# A minibinder for the beta subunit of a C-deglycosylation enzyme

The binder covered a surface made of loops on the beta subunit of a C-deglycosylation enzyme from Actinomycetes. The patch included the target's N-terminus and mixed aromatic side chains with charged ones. All structures and binding effects described here were predicted by computation, and none was measured in an experiment.

Target sequence: MIPDRIIEQGTLTAHGGRASVEVRLPWYRALPASCISGAKLSIDGVEAPADSLRWRMNGEEFTFADMKTNTQQWWFPTDSAVLSGDVSVDAGEHEVRVDLELYIPYIIISDDSSADSVLHIEEHDTKTMEVAA

Starting binder, 86 residues: MKVIRFETLEELKKYLDEVDPDYNPVKEHLKDPSKYKFYVYPNGIYQINVYYGDEEIPHAFINIGKNGKAEILEVDEELYELLKNQ

A model of the two together, with the target as the first chain:
Amino acid sequence: MIPDRIIEQGTLTAHGGRASVEVRLPWYRALPASCISGAKLSIDGVEAPADSLRWRMNGEEFTFADMKTNTQQWWFPTDSAVLSGDVSVDAGEHEVRVDLELYIPYIIISDDSSADSVLHIEEHDTKTMEVAA
Amino acid sequence: MKVIRFETLEELKKYLDEVDPDYNPVKEHLKDPSKYKFYVYPNGIYQINVYYGDEEIPHAFINIGKNGKAEILEVDEELYELLKNQ
């Protein structure tokens, strides 16, 4: 719902074969970790392996498996989270892409009781930036 | 959806006074928080709904974070339709 507002410009960092970028919630209300159902991180078209992804928020770091059952840690619209993954990044300018999948459990889009009855947001953002120190 | 970011609550308040000198939803909320709050999150983040008159769907949301940052999110047609159908 807020296109091109996921990646925080100028926040790409890279260390030891991993890349990190700060991300902002592309929704108008806070969500618990369990509603951040998926992510992808790509640098110059190279996608980090899904099992290498880590999500950092509220001073803690999570796997997406850990997030699935976490209803106590929340991503707030005014806060950045950090998405990281196994991608080697050289010095210089790079194209960063983040894809996010969110569930919005209080917006019902059909009458059945399946998971498909809840609003599901798939958004992406792409920005070009240099690796920050 | 259009988003306007503020680094401090004071910047937000100044902006709202300039947009409409007769109505500042942040100041009205502070007079009676229990009457106007829509959401209060565990870490003290506020979300204020901004309405035209007595309409049931807000035209904007104001998020105020514990870190002093804030934002205004203007409701667009897509979000309005989602909220209307609830």
């Amino acid at each position: 719902m807020i296109p091109d507002r996921i990646i925080e410009q100028g926040t790409l960092t890279a260390h030891g074969g991993r890349a990190s970028v700060e991300v902002r919630l592309p929704w108008y209300r806070a969500l618990p970790a369990s509603c951040i159902s998926g992510a992808k991180l790509s640098i110059d078209g190279v996608e980090a392996p899904a099992d290498s992804l880590r999500w950092r928020m509220n001073g803690e770091e999570f796997t997406f498996a850990d997030m699935k059952t976490n209803t106590q840690q929340w991503w707030f619209p005014t806060d950045s989270a950090v998405l990281s993954g196994d991608v080697s990044v050289d010095a210089g300018e790079h194209e960063v892409r983040v894809d996010l999948e969110l569930y919005i459990p209080y917006i019902i889009i059909s009458d059945d009781s399946s998971a498909d009855s809840v609003l599901h947001i798939e958004e992406h953002d792409t920005k070009t930036m240099e690796v920050a120190a | 959806m259009k988003v306007i970011r503020f680094e401090t609550l004071e910047e937000l308040k100044k902006y709202l006074d300039e947009v409409d000198p007769d109505y500042n939803p942040v100041k009205e909320h502070l007079k009676d928080p229990s009457k106007y709050k829509f959401y209060v999150y565990p870490n003290g983040i506020y979300q204020i709904n901004v309405y035209y008159g007595d309409e049931e769907i807000p035209h904007a949301f104001i998020n105020i974070g514990k870190n002093g940052k804030a934002e205004i999110l203007e409701v667009d047609e897509e979000l309005y339709e989602l909220l209307k159908n609830q």

In the starting model, binder Met1, Phe61, Leu73 and Leu79 gathered around target Tyr28, whose backbone formed hydrogen bonds with binder Gln47 and Asn63. Binder Tyr41, Asn43 and Ile45 lay against target Phe76. Each variant was built from the best design so far, called the incumbent, and compared with it.

## E18S+K84I

With E18S+K84I the modelled interface deteriorated, and the starting design remained the incumbent. Neither binder Glu18 in the first helix nor Lys84 in the third had been in steady contact with the target. The variant could not be placed on the target with confidence, so contacts offered no explanation, and neither replacement could be singled out.

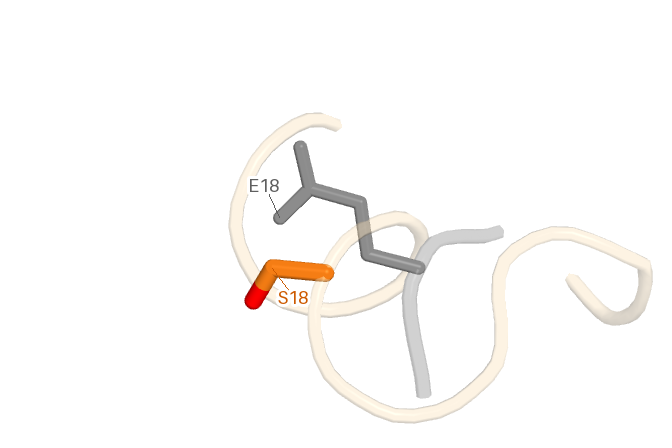
The E18S site is shown with the old side chain in gray and the new one in orange; target residues, blue in the close-ups, were too distant to be drawn here. The close-ups each come from a single predicted structure, whose polar contacts are dashed; the text follows the consensus of the predictions, so the two can differ.

## I45G+H59Y

The pair I45G+H59Y improved the modelled interface greatly and became the incumbent. Binder Ile45, on the third strand, had rested against target Phe76, which Gly45 only grazed. Position 59 on the fourth strand made no lasting target contact as histidine or tyrosine. Binder Asn63 now packed against Phe76 and binder Asn43 formed a hydrogen bond with target Asp79, while binder Gln47 lost its hydrogen bond to target Arg29.

Removing a branched side chain may have let the Phe76 loop settle closer to the binder's sheet. The replacements were never separated, however, so a contribution from Tyr59 remained possible.

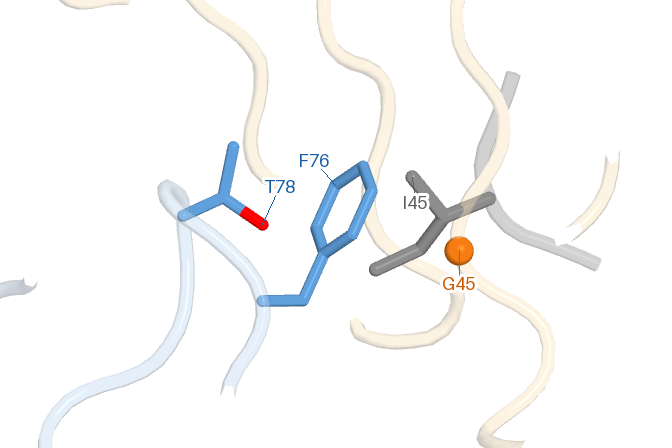
I45G is shown with target Phe76 and Thr78.

## Y46K

The modelled interface improved with Y46K, which was carried forward. Tyrosine and lysine alike only brushed target Phe76 from this third-strand position. The contacts changed elsewhere: binder Arg5 came to lie against target Arg5 and hydrogen-bonded to its backbone, despite their shared charge. The benefit was probably indirect, perhaps arising from the added positive charge or a small adjustment of the sheet.

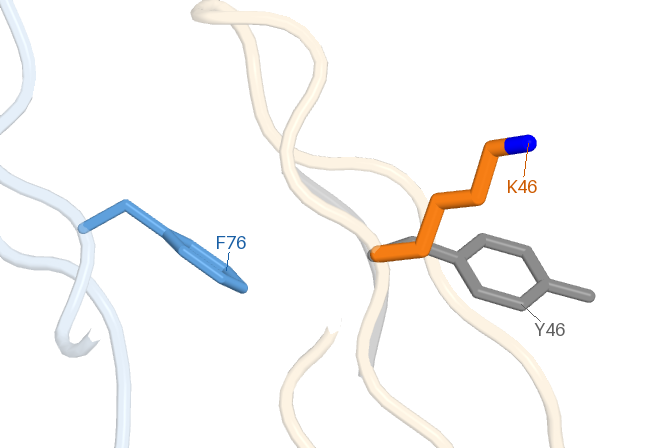
Y46K is shown beside target Phe76.

## E18K

E18K improved the modelled interface and joined I45G, Y46K and H59Y in the incumbent. Binder position 18 had no steady target contact before or after, and the salt bridge between binder Arg5 and target Glu8 disappeared, so contacts did not explain the gain. The target sequence has more acidic than basic residues, and exchanging a negative charge for a positive one may have helped at long range. The earlier serine had only removed the negative charge, and its effect was entangled with that of K84I.

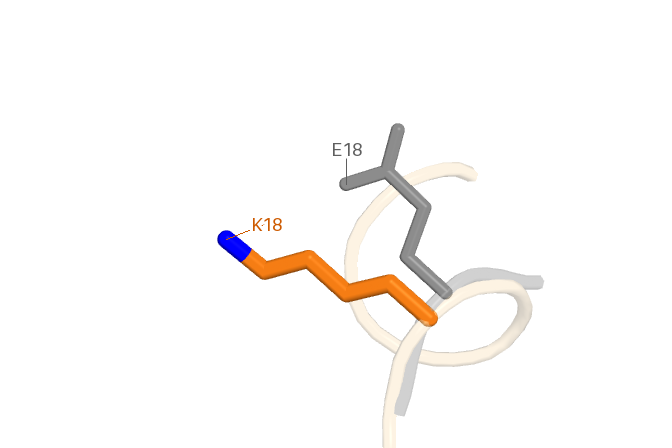
E18K is shown with no target residue near enough to be drawn.

## R5V

Under R5V the modelled interface deteriorated, so the arginine stayed. From the first strand, binder Arg5 had reached the backbone of target Arg5 and lain along target Arg24. Valine kept no steady contact with the target, and a new salt bridge from binder Glu71 to target Arg5 did not rescue the variant. The long side chain's packing and hydrogen bond apparently outweighed the cost of sitting near other positive charges.

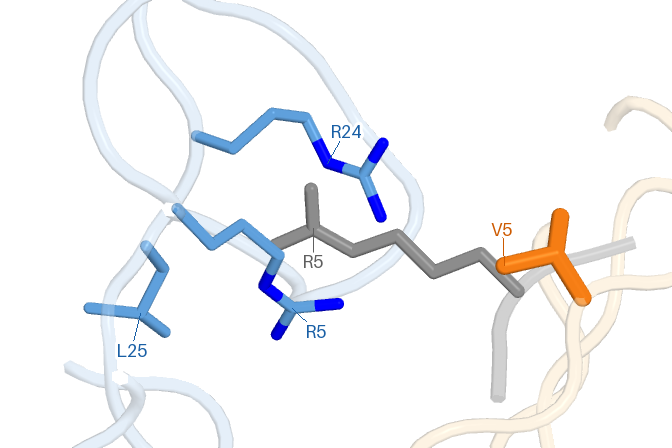
R5V is shown with target Arg5, Arg24 and Leu25.

## K46I

K46I caused the modelled interface to deteriorate and was dropped. Isoleucine, like lysine, scarcely touched target Phe76. Binder Arg5 and Glu71 gained salt bridges with target Glu8 and Arg5 respectively, but binder Met1 left target Trp27 and binder Leu82 left target Ile107. Isoleucine generally suits a strand, so the loss of charge or of this distant packing seemed a likelier cause than strand preference.

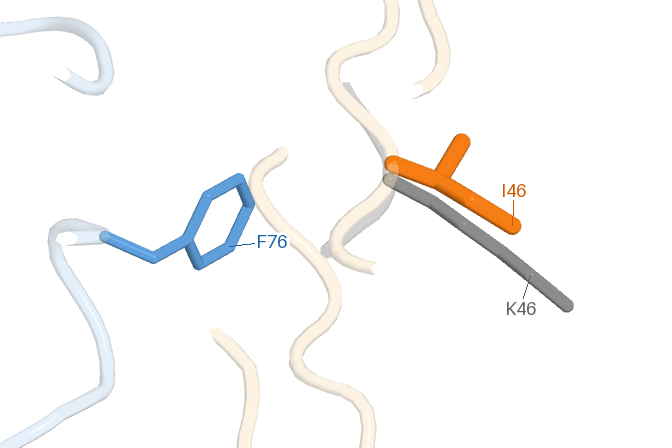
K46I is shown next to target Phe76.

## P42W

The modelled interface deteriorated sharply with P42W, and the incumbent stood. Binder Pro42, in the loop between the second and third strands, had packed against target Trp74. The much larger tryptophan met the same residue and found no further partner. Elsewhere, binder Met1 lost its contacts with target Met1 and Trp27. Proline restricts the backbone, and it may have held the loop in a shape that let the rest of the binder seat well.

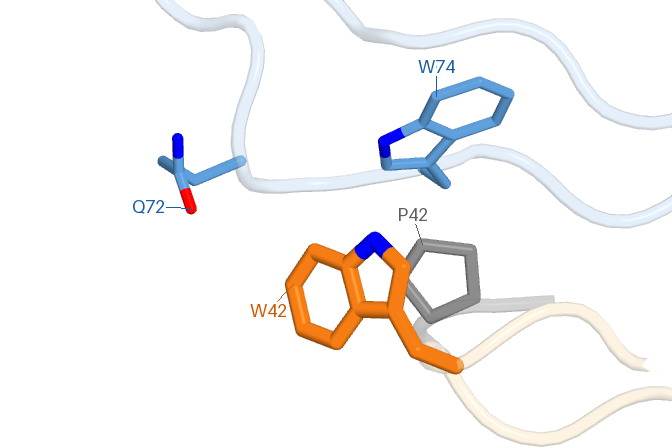
P42W is shown with target Gln72 and Trp74.

## Y41H+L73S

When Y41H+L73S was introduced, the modelled interface deteriorated, and neither replacement was kept. Binder Tyr41, on the second strand, had hydrogen-bonded to target Arg29 and packed against Arg29, Ala30, Trp74 and Phe76. The shorter histidine retained only Ala30 and Phe76. On the fifth strand, binder Ser73 still touched target Tyr28, though serine offers a ring less nonpolar surface than leucine does. The hydrogen bond from binder Asn43 to target Asp79 was also lost. Either replacement, or both, could have been responsible.

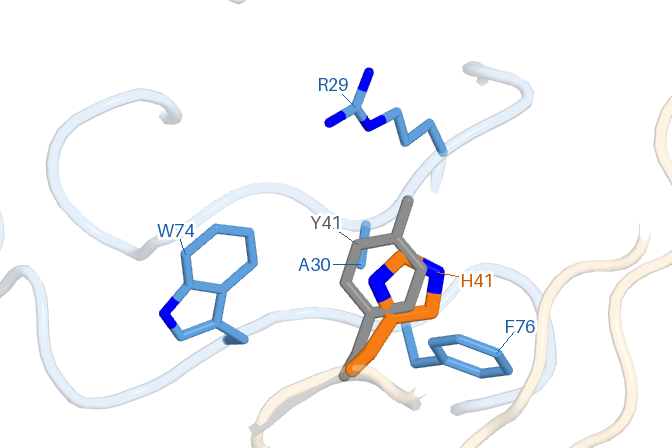
Y41H is shown among target Arg29, Ala30, Trp74 and Phe76.

## K46E

Reversing a charge with K46E made the modelled interface deteriorate, and Lys46 was retained. Contact with target Phe76 remained marginal, while binder Met1 lost target Trp27 and binder Arg5 lost its hydrogen bond to the backbone of target Arg5. The result fitted a preference for positive charge here, although the similar outcome with neutral isoleucine gave no sign of a special penalty for an acid.

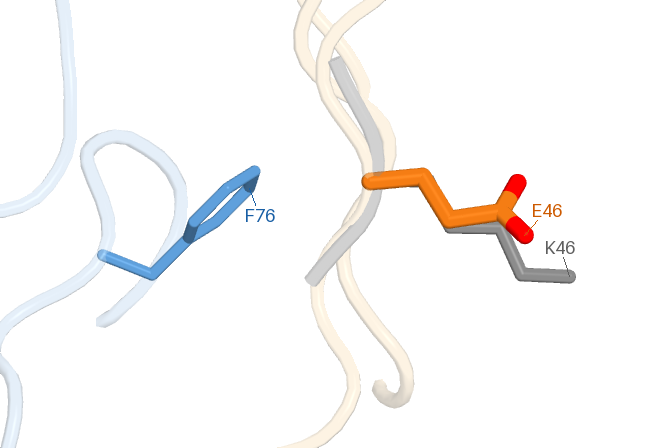
K46E is shown alongside target Phe76.

## K69V

The modelled interface deteriorated with K69V, which was set aside. Binder Lys69, on the fifth strand, had packed against target Thr78 with its charge close to target Arg24. Valine preserved the Thr78 contact and removed the apparent repulsion, yet binder Met1 again parted from target Trp27 and binder Arg5 lost its hydrogen bond to the target backbone. As at position 5, a nearby like charge was a poor guide to whether a residue was dispensable.

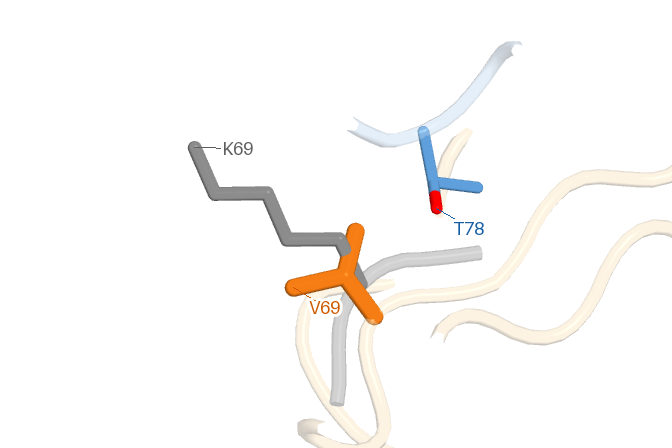
K69V is shown with target Thr78.

## M1F

M1F made the modelled interface deteriorate severely and was rejected. Binder Met1 had nestled among target Met1, Ile2, Trp27 and Tyr28. With phenylalanine there was no reliable placement of the binder, so new contacts could not be read. A flexible, unbranched methionine may have fitted this irregular nonpolar cluster in a way that a rigid ring could not.

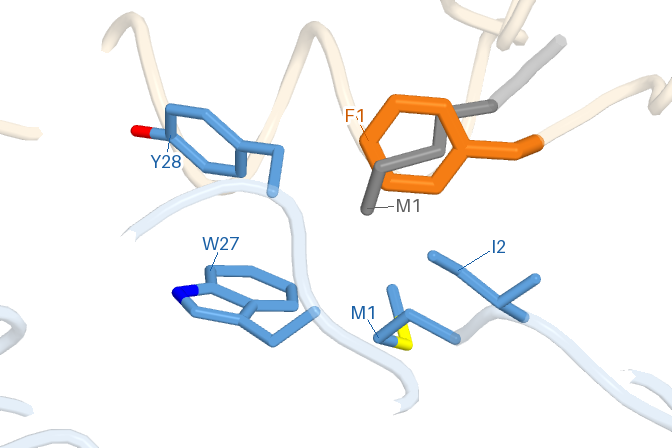
M1F is shown with target Met1, Ile2, Trp27 and Tyr28.

## L79F

A large deterioration of the modelled interface followed L79F, leaving the incumbent unchanged. From the third helix, binder Leu79 had contacted target Met1, Trp27 and Tyr28. Phenylalanine kept the aromatic partners but lost target Met1, and the binder's own Met1 came away from target Met1, Ile2 and Trp27. The ring probably crowded a cluster that leucine and methionine had been able to share.

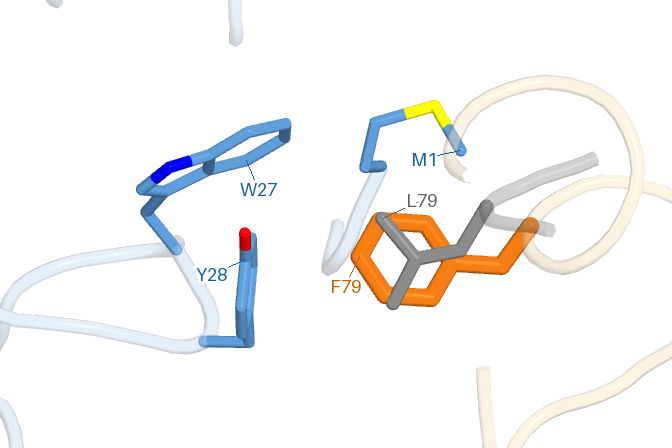
L79F is shown against target Met1, Trp27 and Tyr28.

## K31E+K46F

With K31E+K46F the modelled interface deteriorated greatly, and both lysines were kept. Binder position 31, in the second helix, had no steady target contact in either form, and Phe46 merely skimmed target Phe76. Binder Met1 lost target Trp27, while binder Arg5 lost its backbone hydrogen bond and its packing against target Arg24. The more negative overall charge and the ring at position 46 were both plausible causes, which this variant could not separate.

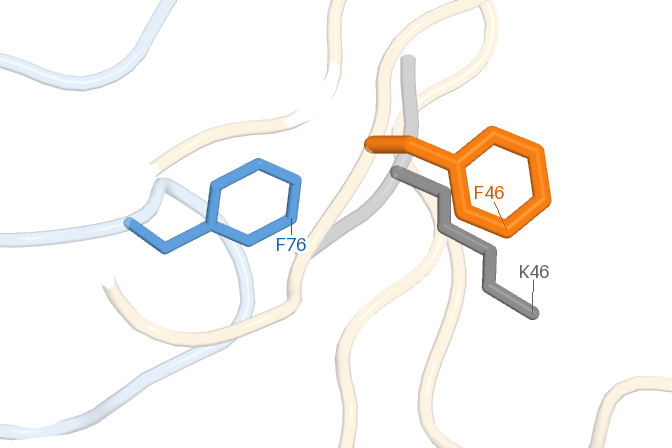
K46F is shown near target Phe76.

## K46Y

Restoring the original residue through K46Y made the modelled interface deteriorate markedly, so Lys46 stayed. Tyrosine hardly touched target Phe76, but binder Met1 lost target Trp27 and Tyr28, and binder Arg5 no longer bonded to the backbone of target Arg5. This agreed in direction with the earlier Y46K result and showed that an aromatic residue here could be costly without K31E. Local contacts did not reveal why.

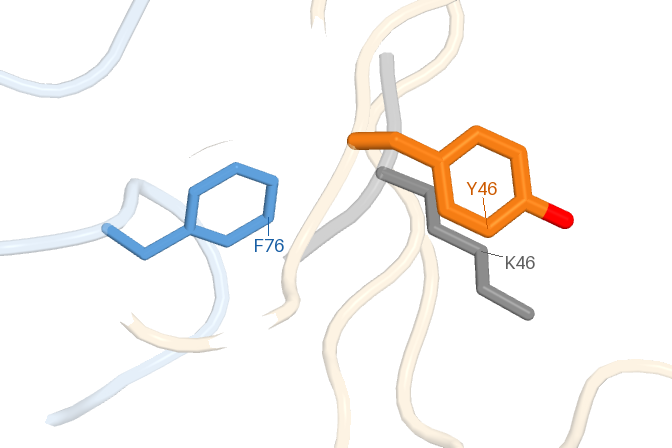
K46Y is shown together with target Phe76.

## G45D+I64Y

The modelled interface deteriorated steeply under G45D+I64Y, and the pair was discarded. Binder Asp45 pressed against target Phe76 and brought its negative charge close to target Asp79. Position 64, on the fourth strand, only grazed target Phe76 and Thr78 with either side chain. Binder Tyr41 lost target Arg29, and binder Pro42 lost target Trp74.

Both isoleucine and aspartate at position 45 thus belonged to poorer designs than their glycine counterparts, suggesting that the space was best left open. Each comparison, though, involved a second replacement.

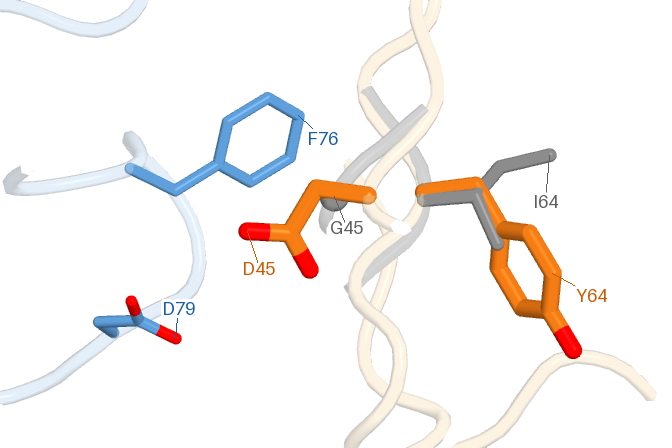
G45D+I64Y is shown with target Phe76 and Asp79.

## N67D+L79V

N67D+L79V brought a major deterioration of the modelled interface and was not adopted. Binder Asn67, in a loop, had hydrogen-bonded to the backbone of target Thr78. Aspartate gave up that bond and set a negative charge near target Asp79. Binder Val79 fell short of target Trp27 and Tyr28 and scarcely reached target Met1, while binder Met1 lost much of its packing. Each replacement had a plausible cost, and their shares could not be assigned.

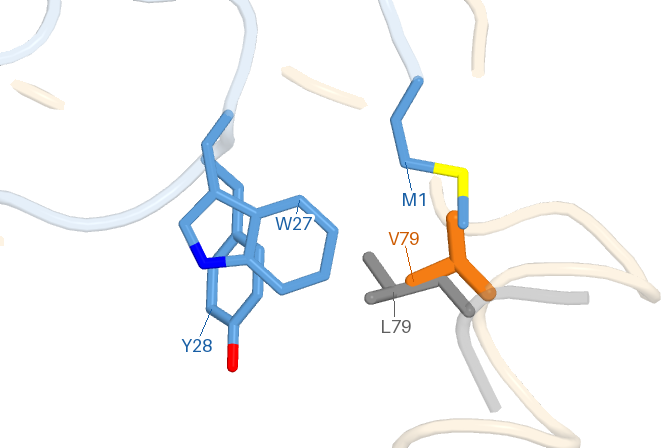
L79V is shown with target Met1, Trp27 and Tyr28.

## G65H

With G65H the modelled interface deteriorated heavily, and the incumbent was retained. Binder Gly65, on the fourth strand, had lightly touched target Phe76 and Thr78. Histidine packed against target Arg24, Thr78 and Asp79 and hydrogen-bonded to target Ser80, but the whole binder shifted. Binder Met1 lost target Met1, and binder Arg5 lost target Arg24 and its backbone hydrogen bond. The new side chain apparently made room for itself at the expense of a better overall fit.

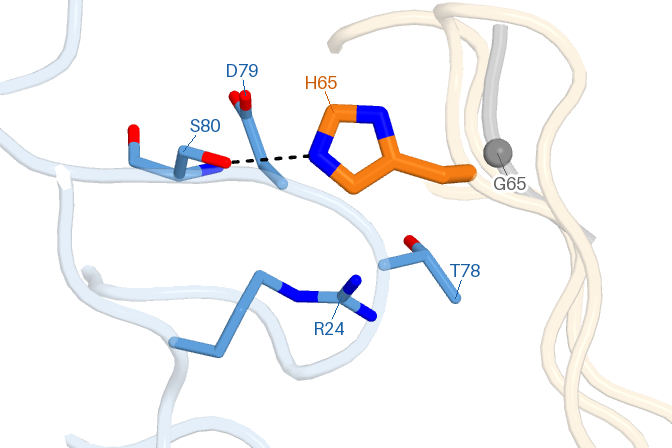
G65H is shown with target Arg24, Thr78, Asp79 and Ser80, the old binder being laid onto the new pose.

## The design with E18K+I45G+Y46K+H59Y

The best design overall carried E18K+I45G+Y46K+H59Y. Its modelled interface was greatly improved over the start and was predicted with confidence.

Final sequence: MKVIRFETLEELKKYLDKVDPDYNPVKEHLKDPSKYKFYVYPNGGKQINVYYGDEEIPYAFINIGKNGKAEILEVDEELYELLKNQ

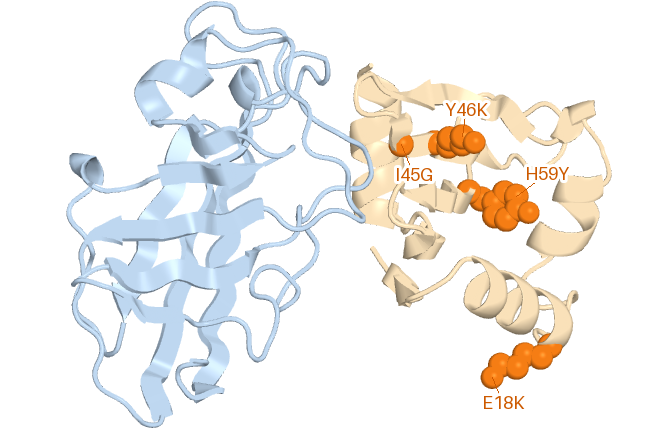
The whole final complex is shown with the target in pale blue, the binder in pale orange and the side chains that differ from the start as orange spheres.

## What the predictions favored

Around target Met1, Trp27 and Tyr28, the predictions favored nonpolar side chains of closely matched size: methionine at binder position 1 and leucine at 79. Binder Phe61, Leu73 and Leu83 also packed against Tyr28, and Gln47 and Asn63 bonded to its backbone, though none of these was tested alone.

Along the target loop from Trp74 to Asp79, the favored binder offered Tyr41 and Pro42 for packing, neutral amides at 43 and 67 for hydrogen bonds, and glycines at 45 and 65, probably for clearance. Near target Arg24 it kept the long, basic Arg5 and Lys69, with Glu71 supplying a salt bridge. Lysines at 18 and 46 were preferred despite little or no direct contact.

The predictions disfavored aromatic replacements at binder positions 1, 42, 46, 65 and 79 and the removal of basic residues at 5, 46 and 69. On the weaker evidence of paired replacements, they also disfavored acids near target Asp79 and smaller side chains at 41, 73 and 79. Extra salt bridges often appeared in poorer variants, so the safer guide to predicted binding was intact packing around target Trp27 and Tyr28, with room left for the Phe76 loop.